Minibinder edits against a metallophosphoesterase

A methionine on a strand of this metallophosphoesterase was the most distinctive residue of the site, offering a flexible, greasy side chain near a tyrosine and a phenylalanine. The starting binder was a helical miniprotein of 91 residues. All structures and binding outcomes here were computed, not measured.

Target sequence: MIKIKIMVLGDVHGQTQWLKNVIKKAHRMGVDRILQVGDFGIWTHEAEGHRFLDAVNEELRRVGMKLYFVGGNHENWDHLNWWEKNNAKSSRGHTYVRSHILYTGRVHRWVWGEKGSEKVFQAVGGAVSVDKRTRTVGKTLWLDEEIPERVVYGLEKANRQCDYLFTHDAPSCVPLSNLKPDLDSARHRGYMDRIGRATRPNLWFHGHYHKYMEYSFMHQQGYAFVYGIDRDFQFYSYVILDTETDNVETATGKVIEHGN

Starting binder: MLYALPMPEFNSKRERDLFFEVRKAAQEAMETGDEKYAKKARELYEYLKKNAEKEGVSEEILKKLEEIVEEAENPELRREYRKLYRLYSRR

The predicted pose of the binder on its target:
């Protein structure tokens, strides 16, 4: 395959019918695969969570497409961790949750593309739930949703550049004027800053804040062009990445060039 | 940086690249506290200001660059940036 066209998809929140329609749209657009940036809908401690996965998997299978997701802060992390440890891996190390739904893992680096146009992908899952005081641990909140500092240390020690960084949370420079003053969230965005500096991406995609944003993250090798992607039912819930050119097409059809 | 800034509107990729050359020097000044990087940012900005039409840099972008350079030249802002950087970063 000469071109890999990836739909980078924002928060889904387990919205079955909406996501099935997004998959149909992605297929009509010639999208090769979907890379989803957290808050997908892993609620498999309840039957509805299984129904979501089964219905979405069937639509993906019907159109011959795979979806790869990063873990968010609204996921059952006990199940994500158990699958990452116990389930089969694809050739690039993604964890099968269903036949056409794969989990990136907490932290994972891989390569896609043809020789001469290969791109390095880095995924890091997790974020802080700002409403965690209203949630019940083991039912609606999992403590492992937050990135453990050992993962940040590991990425700093590895110090490996990537082309594309995929996270759920955002760096501290996220341009939101209405951020709640929450120290845990601010510390976690500090972890994102360290990850960004350690991995030095050209492009960085994230969700979590439910707003489409284009901004920059400065690092020692230059900058990452950062895309904050909107949530389910929003017009700006995705962008389309062409891995051969690094071009990003927004939901309006605007194309942003990132290559030389 | 203390200020979160959305991506400016650029007329071309070249204008964006030139903008980030200046911003890189300004960022180095903020992170190190070393005035030499603020001077580098000022020199780059002044070149772009003088050669704006030739280089394809709009007045809007020049205004944003001036603000960035002025911040990098301010030793109090550099000190404040480094204080916050240490609070929210391990390195």
């Amino acid at each position: 395959m000469i071109k890999i066209k990836i739909m980078v998809l924002g928060d889904v929140h387990g919205q079955t019918q909406w996501l099935k329609n997004v998959i149909k749209k992605a297929h009509r657009m010639g999208v090769d695969r979907i890379l989803q940036v957290g808050d997908f809908g892993i609620w498999t401690h309840e039957a509805e969570g299984h129904r979501f996965l089964d219905a979405v998997n069937e639509e993906l299978r019907r159109v011959g497409m795979k979806l790869y997701f990063v873990g968010g802060n609204h996921e059952n992390w006990d199940h994500l961790n158990w699958w990452e440890k116990n389930n089969a891996k694809s050739s690039r190390g993604h964890t099968y949750v269903r036949s056409h739904i794969l989990y990136t893992g907490r932290v994972h680096r891989w390569v896609w593309g043809e020789k001469g146009s290969e791109k390095v992908f880095q995924a890091v899952g997790g974020a802080v739930s700002v409403d965690k005081r209203t949630r019940t641990v083991g039912k609606t909140l999992w403590l492992d949703e937050e990135i453990p500092e050992r993962v940040v240390y590991g990425l700093e020690k590895a110090n490996r550049q990537c082309d594309y960084l995929f996270t759920h949370d955002a760096p501290s420079c996220v341009p939101l004027s209405n951020l709640k003053p929450d120290l845990d969230s601010a510390r976690h965005r500090g972890y994102m800053d360290r990850i960004g500096r350690a991995t030095r991406p050209n492009l960085w995609f994230h969700g979590h804040y439910h707003k489409y944003m284009e901004y920059s993250f400065m690092h020692q090798q230059g900058y990452a062009f950062v895309y904050g992607i909107d949530r389910d039912f929003q017009f700006y819930s995705y962008v389309i990445l062409d891995t051969e050119t690094d071009n990003v097409e927004t939901a309006t059809g605007k194309v942003i060039e990132h290559g030389n | 940086m203390l200020y979160a800034l959305p991506m400016p509107e650029f007329n071309s990729k070249r204008e964006r690249d030139l903008f980030f050359e200046v911003r890189k020097a300004a960022q180095e000044a903020m992170e190190t506290g070393d005035e030499k990087y603020a001077k580098k940012a000022r020199e780059l900005y002044e070149y772009l200001k003088k050669n704006a039409e030739k280089e394809g840099v709009s007045e809007e972008i020049l205004k944003k660059l001036e603000e960035i350079v002025e911040e990098a030249e301010n030793p109090e802002l550099r000190r404040e940036y480094r204080k916050l950087y240490r609070l929210y970063s391990r390195r």

Each design was compared with the parent sequence, meaning the best one up to that point. Positions up to 91 below are the binder's, and all higher numbers are the target's.

Design 1. A4G+L5V+K24S. In the binder's opening loop, A4 rested on target C173 and P175 and L5 grazed the same patch, while K24 in helix 1 brushed M218 and Q220. Relative to the parent sequence, the edits greatly strengthened the predicted association. G4 made a backbone hydrogen bond with C173, Y3 settled against C173, and K13 reached E257. V5 and S24 stayed peripheral. Losing the methyl group may have let the backbones approach, though no edit was tested alone. This became the parent sequence.

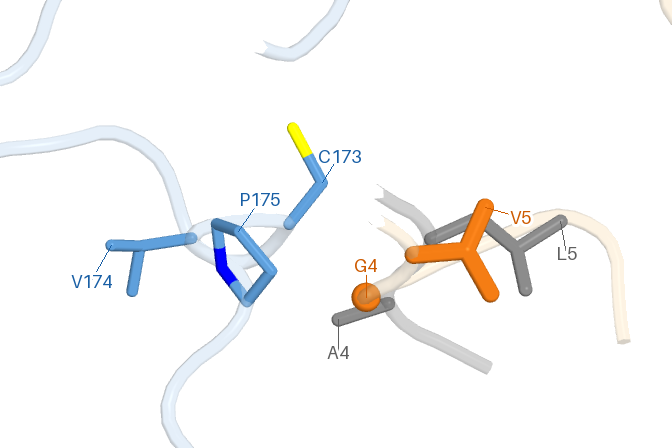
A4G and L5V near target C173, V174 and P175, with old side chains gray, new ones orange and target residues blue. Each close-up shows one of several predicted models, with close polar atoms joined by dashes; the discussion ignores those that don't recur across predictions.

Design 2. Y3K+F20Y+R90Y. Y3 lay against C173, F20 in helix 1 covered S216, M218 and Y223, and R90 in helix 4 skimmed R194. The computed verdict on binding was strongly unfavorable. Y20 kept its neighbors and added a hydrogen bond to S216, and Y90 leaned on R194, but K3 found no steady partner and the G4 backbone bond disappeared. The loosened loop or a hydroxyl in a greasy patch could have been responsible. The edits were dropped.

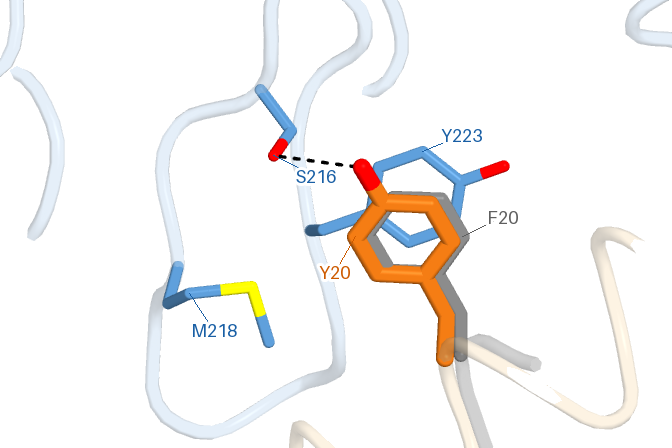
F20Y beside target S216, M218 and Y223.

Design 3. R23Y+Y85F+S89A. R23 in helix 1 hydrogen-bonded to S216 and lay along M218. In helix 4, Y85 hydrogen-bonded to R197 and S89 hardly reached R194. The variant looked like a much worse binder in the prediction and was discarded. It had no reliable placement on the target. A rigid ring probably could not copy the reach of arginine, and F85 lacked the hydroxyl, but the effects could not be separated.

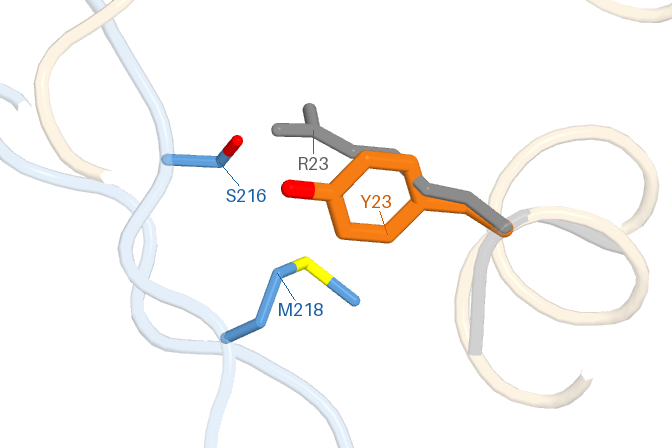
R23Y, overlaid on the parent's pose, with target S216 and M218.

Design 4. G4A+S24K+K36R. G4 held the backbone bond to C173, S24 lightly touched M218 and G222, and K36 in helix 2 had no lasting contact. Predicted affinity fell sharply, so the parent sequence stayed. The binder's position was too uncertain to read contacts from. Since K36 lay outside the interface, the two reversions to starting residues were the likelier cause.

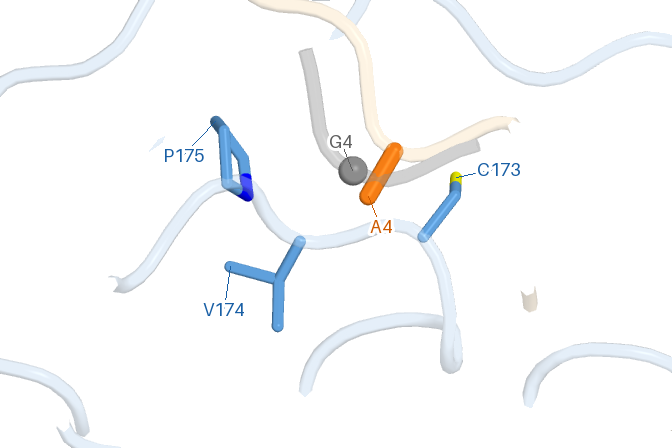
G4A at target C173, V174 and P175.

Design 5. E9W+K13H+R23W. Loop residue E9 had no regular partner. K13 in helix 1 lay against E257 and H258 and bonded to the G259 backbone, while R23 bridged S216 and M218. Modelled binding worsened greatly, and nothing was kept. No trustworthy complex emerged. Long, flexible, positive side chains plausibly suited both helix positions better than rings, although the extra tryptophan at 9 clouded that reading.

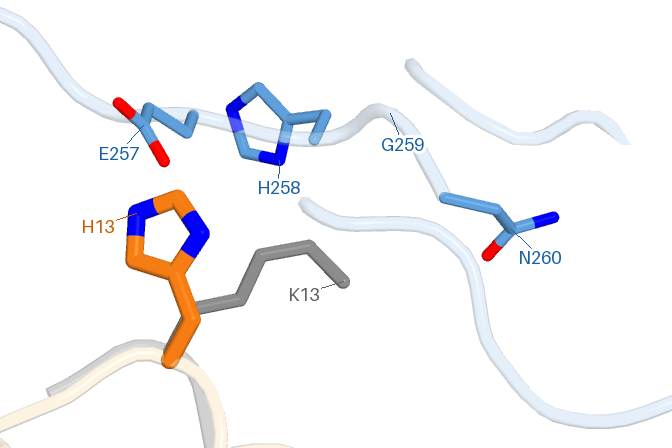
K13H, superimposed on the parent's pose, near target E257, H258, G259 and N260.

Design 6. G4A+S24K+E80K. G4 and S24 began as in design 4, and E80 in helix 4 did not engage the target. The combination was predicted to be very unfavorable for binding and was set aside. A4 rested on P175 in place of bonding to C173, and Y3 lost C173 too. K24 only grazed M218 and Q220, and K80 remained free. Two large losses with different third edits implicated the shared pair, with the contacts pointing more toward position 4.

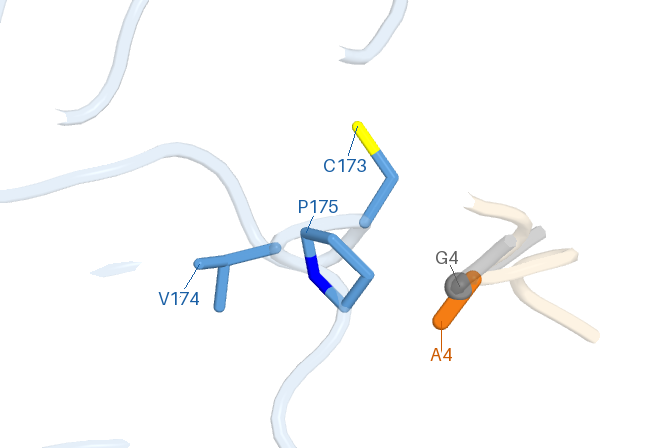
G4A next to target C173, V174 and P175.

Design 7. Q27W. Q27 in helix 1 sat against M218. Relative to the parent sequence, this edit strengthened the modelled association. W27 spread across M218, H219 and Q220, so the broad indole probably helped by covering more of the methionine and the adjoining loop. The gain came despite loss of the G4 backbone bond, which suggested that this bond was not indispensable. W27 was carried forward.

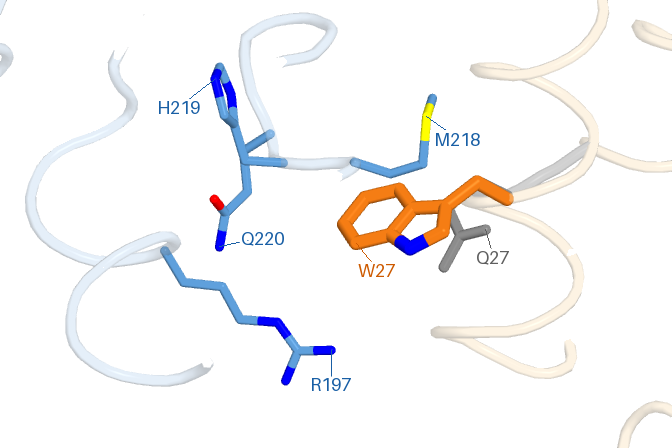
Q27W with target R197, M218, H219 and Q220.

Design 8. F20N. F20 lay over S216, M218 and Y223. Evaluated for binding, the edit received a strongly unfavorable prediction, and F20 stayed. The variant could not be placed with confidence. As a lone edit, it was good evidence for the importance of this position. A small polar amide presumably could not replace the ring's hydrophobic surface, and asparagine is also a poor helix former.

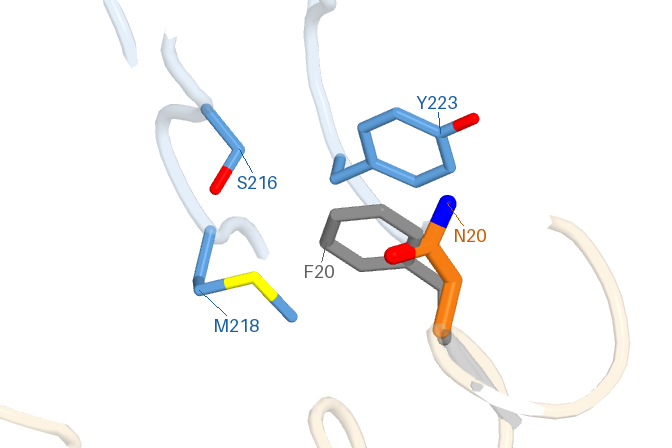
F20N, laid onto the parent's pose, against target S216, M218 and Y223.

Design 9. Y85K+Y88Q+R91L. Y85 bonded to R197 and Y88 brushed A186. Terminal R91 formed a salt bridge with E149 but sat near the like charge of R194. In the model, the variant looked like neither a better nor a worse binder. Q88 hydrogen-bonded to S172, L91 leaned on R187 and K13 added contact with G259, while K85 put a positive charge near R197. Gains and losses may have cancelled. The parent sequence was retained.

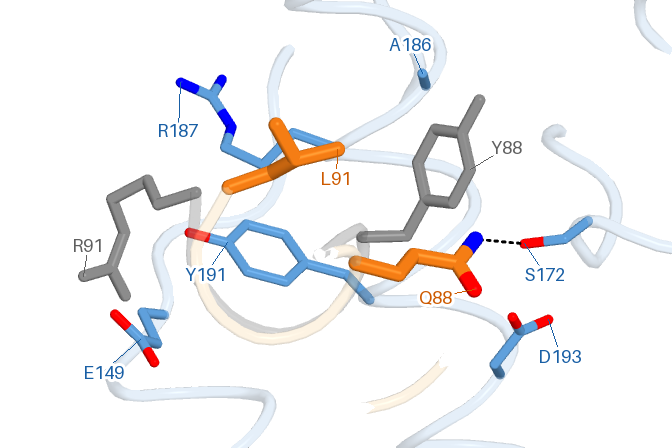
R91L and Y88Q among target E149, S172, A186, R187, Y191 and D193.

Design 10. P6W+E9T+R91L. P6 in the opening loop nestled against P175, E9 had no steady contact, and R91 paired with E149. Computed affinity dropped far below that of the parent sequence, which was kept. No dependable pose was found. R91L had been tolerated in design 9, so suspicion fell mainly on P6W, which exchanged a compact, backbone-stiffening ring for a bulky one. E9T could not be excluded.

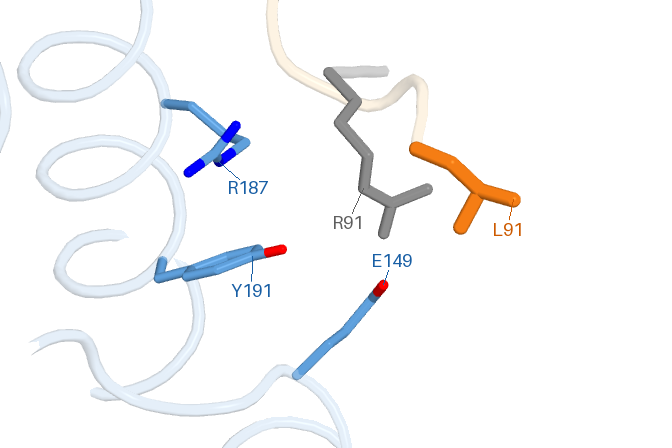
R91L, overlaid on the parent's pose, with target E149, R187 and Y191.

Design 11. N11K+R23H+W27Q. Loop residue N11 was free of the target, R23 engaged S216 and M218, and W27 covered M218 through Q220. Predicted binding worsened markedly, and the edits were rejected. H23 and Q27 touched only M218, and K11 stayed free. Y3 picked up D193, R197 and the M218 backbone, while Y85 no longer lay against R197. Those rearrangements apparently did not make up for the lost S216 bond and indole surface.

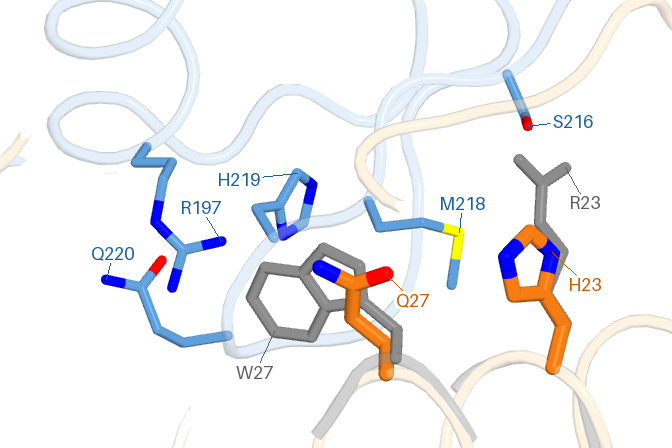
W27Q and R23H near target R197, S216, M218, H219 and Q220.

Design 12. Y3H+Y85K+R91L. Y3 had no stable contact in this parent, Y85 bonded to R197, and R91 paired with E149 close to R194. The set was favorable for predicted binding. H3 lightly touched the target loop from S172 to S177, and the G4 bond to C173 returned. L91 lay against R187 and hydrogen-bonded to it through the backbone, while K85 again faced R197. Design 9 shared two of these edits without a gain, so adding H3 or keeping Y88 may have made the difference. This became the parent sequence.

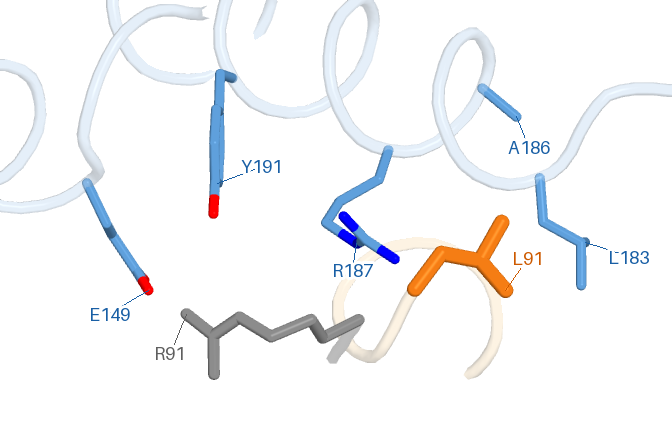
R91L among target E149, L183, A186, R187 and Y191.

Design 13. K13E+R16H+L91A. K13 ran along E257 to G259. R16, also in helix 1, bonded to Y223 and the E257 backbone and lay on F225, while L91 rested on R187. Relative to the parent sequence, the edits greatly weakened the predicted association and were not adopted. No convincing pose remained. Glutamate could have been repelled by E257, histidine was probably too short to bridge the partners of R16, and alanine offered less surface. Any of these might have dominated.

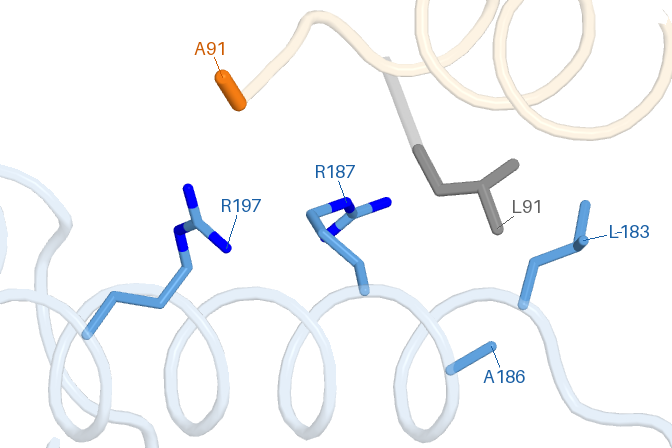
L91A, superimposed on the parent's pose, near target L183, A186, R187 and R197.

Design 14. W27Q. W27 again spanned M218, H219 and Q220. The computed call on this reversion was strongly unfavorable, and W27 stayed. Q27 kept only M218. This mirrored design 7 in a newer background and supported the inference that the indole's wider coverage mattered.

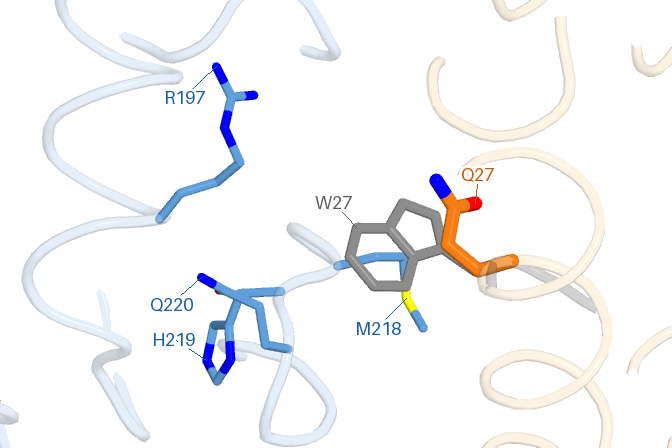
W27Q beside target R197, M218, H219 and Q220.

Design 12 was the best overall, with a confidently modelled interface and far better predicted binding than the start. It carried Y3H+A4G+L5V+K24S+Q27W+Y85K+R91L.

Final binder: MLHGVPMPEFNSKRERDLFFEVRSAAWEAMETGDEKYAKKARELYEYLKKNAEKEGVSEEILKKLEEIVEEAENPELRREYRKLKRLYSRL

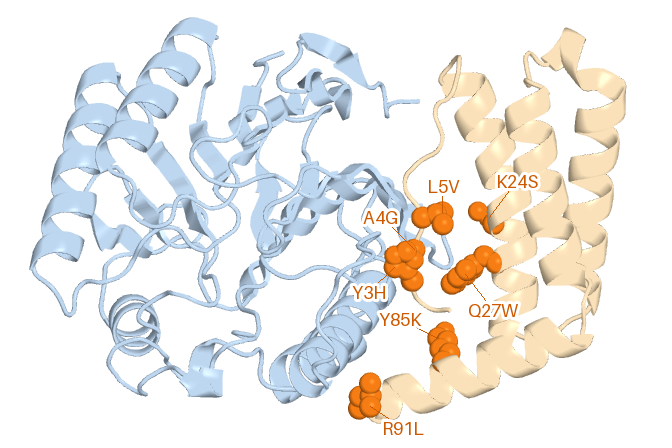
The final complex, with the target pale blue, the binder pale orange and side chains that differ from the start as orange spheres.

The predictions favored large aromatic side chains around target M218, with binder F20 over S216, M218 and Y223 and W27 extending to H219 and Q220. These had the clearest support, from single edits. Long, positive side chains appeared to suit the rest of helix 1, with R23 at S216, R16 at Y223 and the E257 backbone, and K13 along E257 to G259, though they were only changed alongside other edits.

In the opening loop, the favored arrangement was G4 against the C173 backbone, compact P6 on P175, and M7, never varied, pairing its backbone with E214. L91 on R187 was compatible with the best design, while K85 near R197 was more plausibly tolerated than helpful. The predictions argued against small polar residues at 20 or 27 and against restoring A4 and K24 together. Less certainly, they disfavored rings at 13, 16 or 23, a negative charge at 13, and bulk at 6.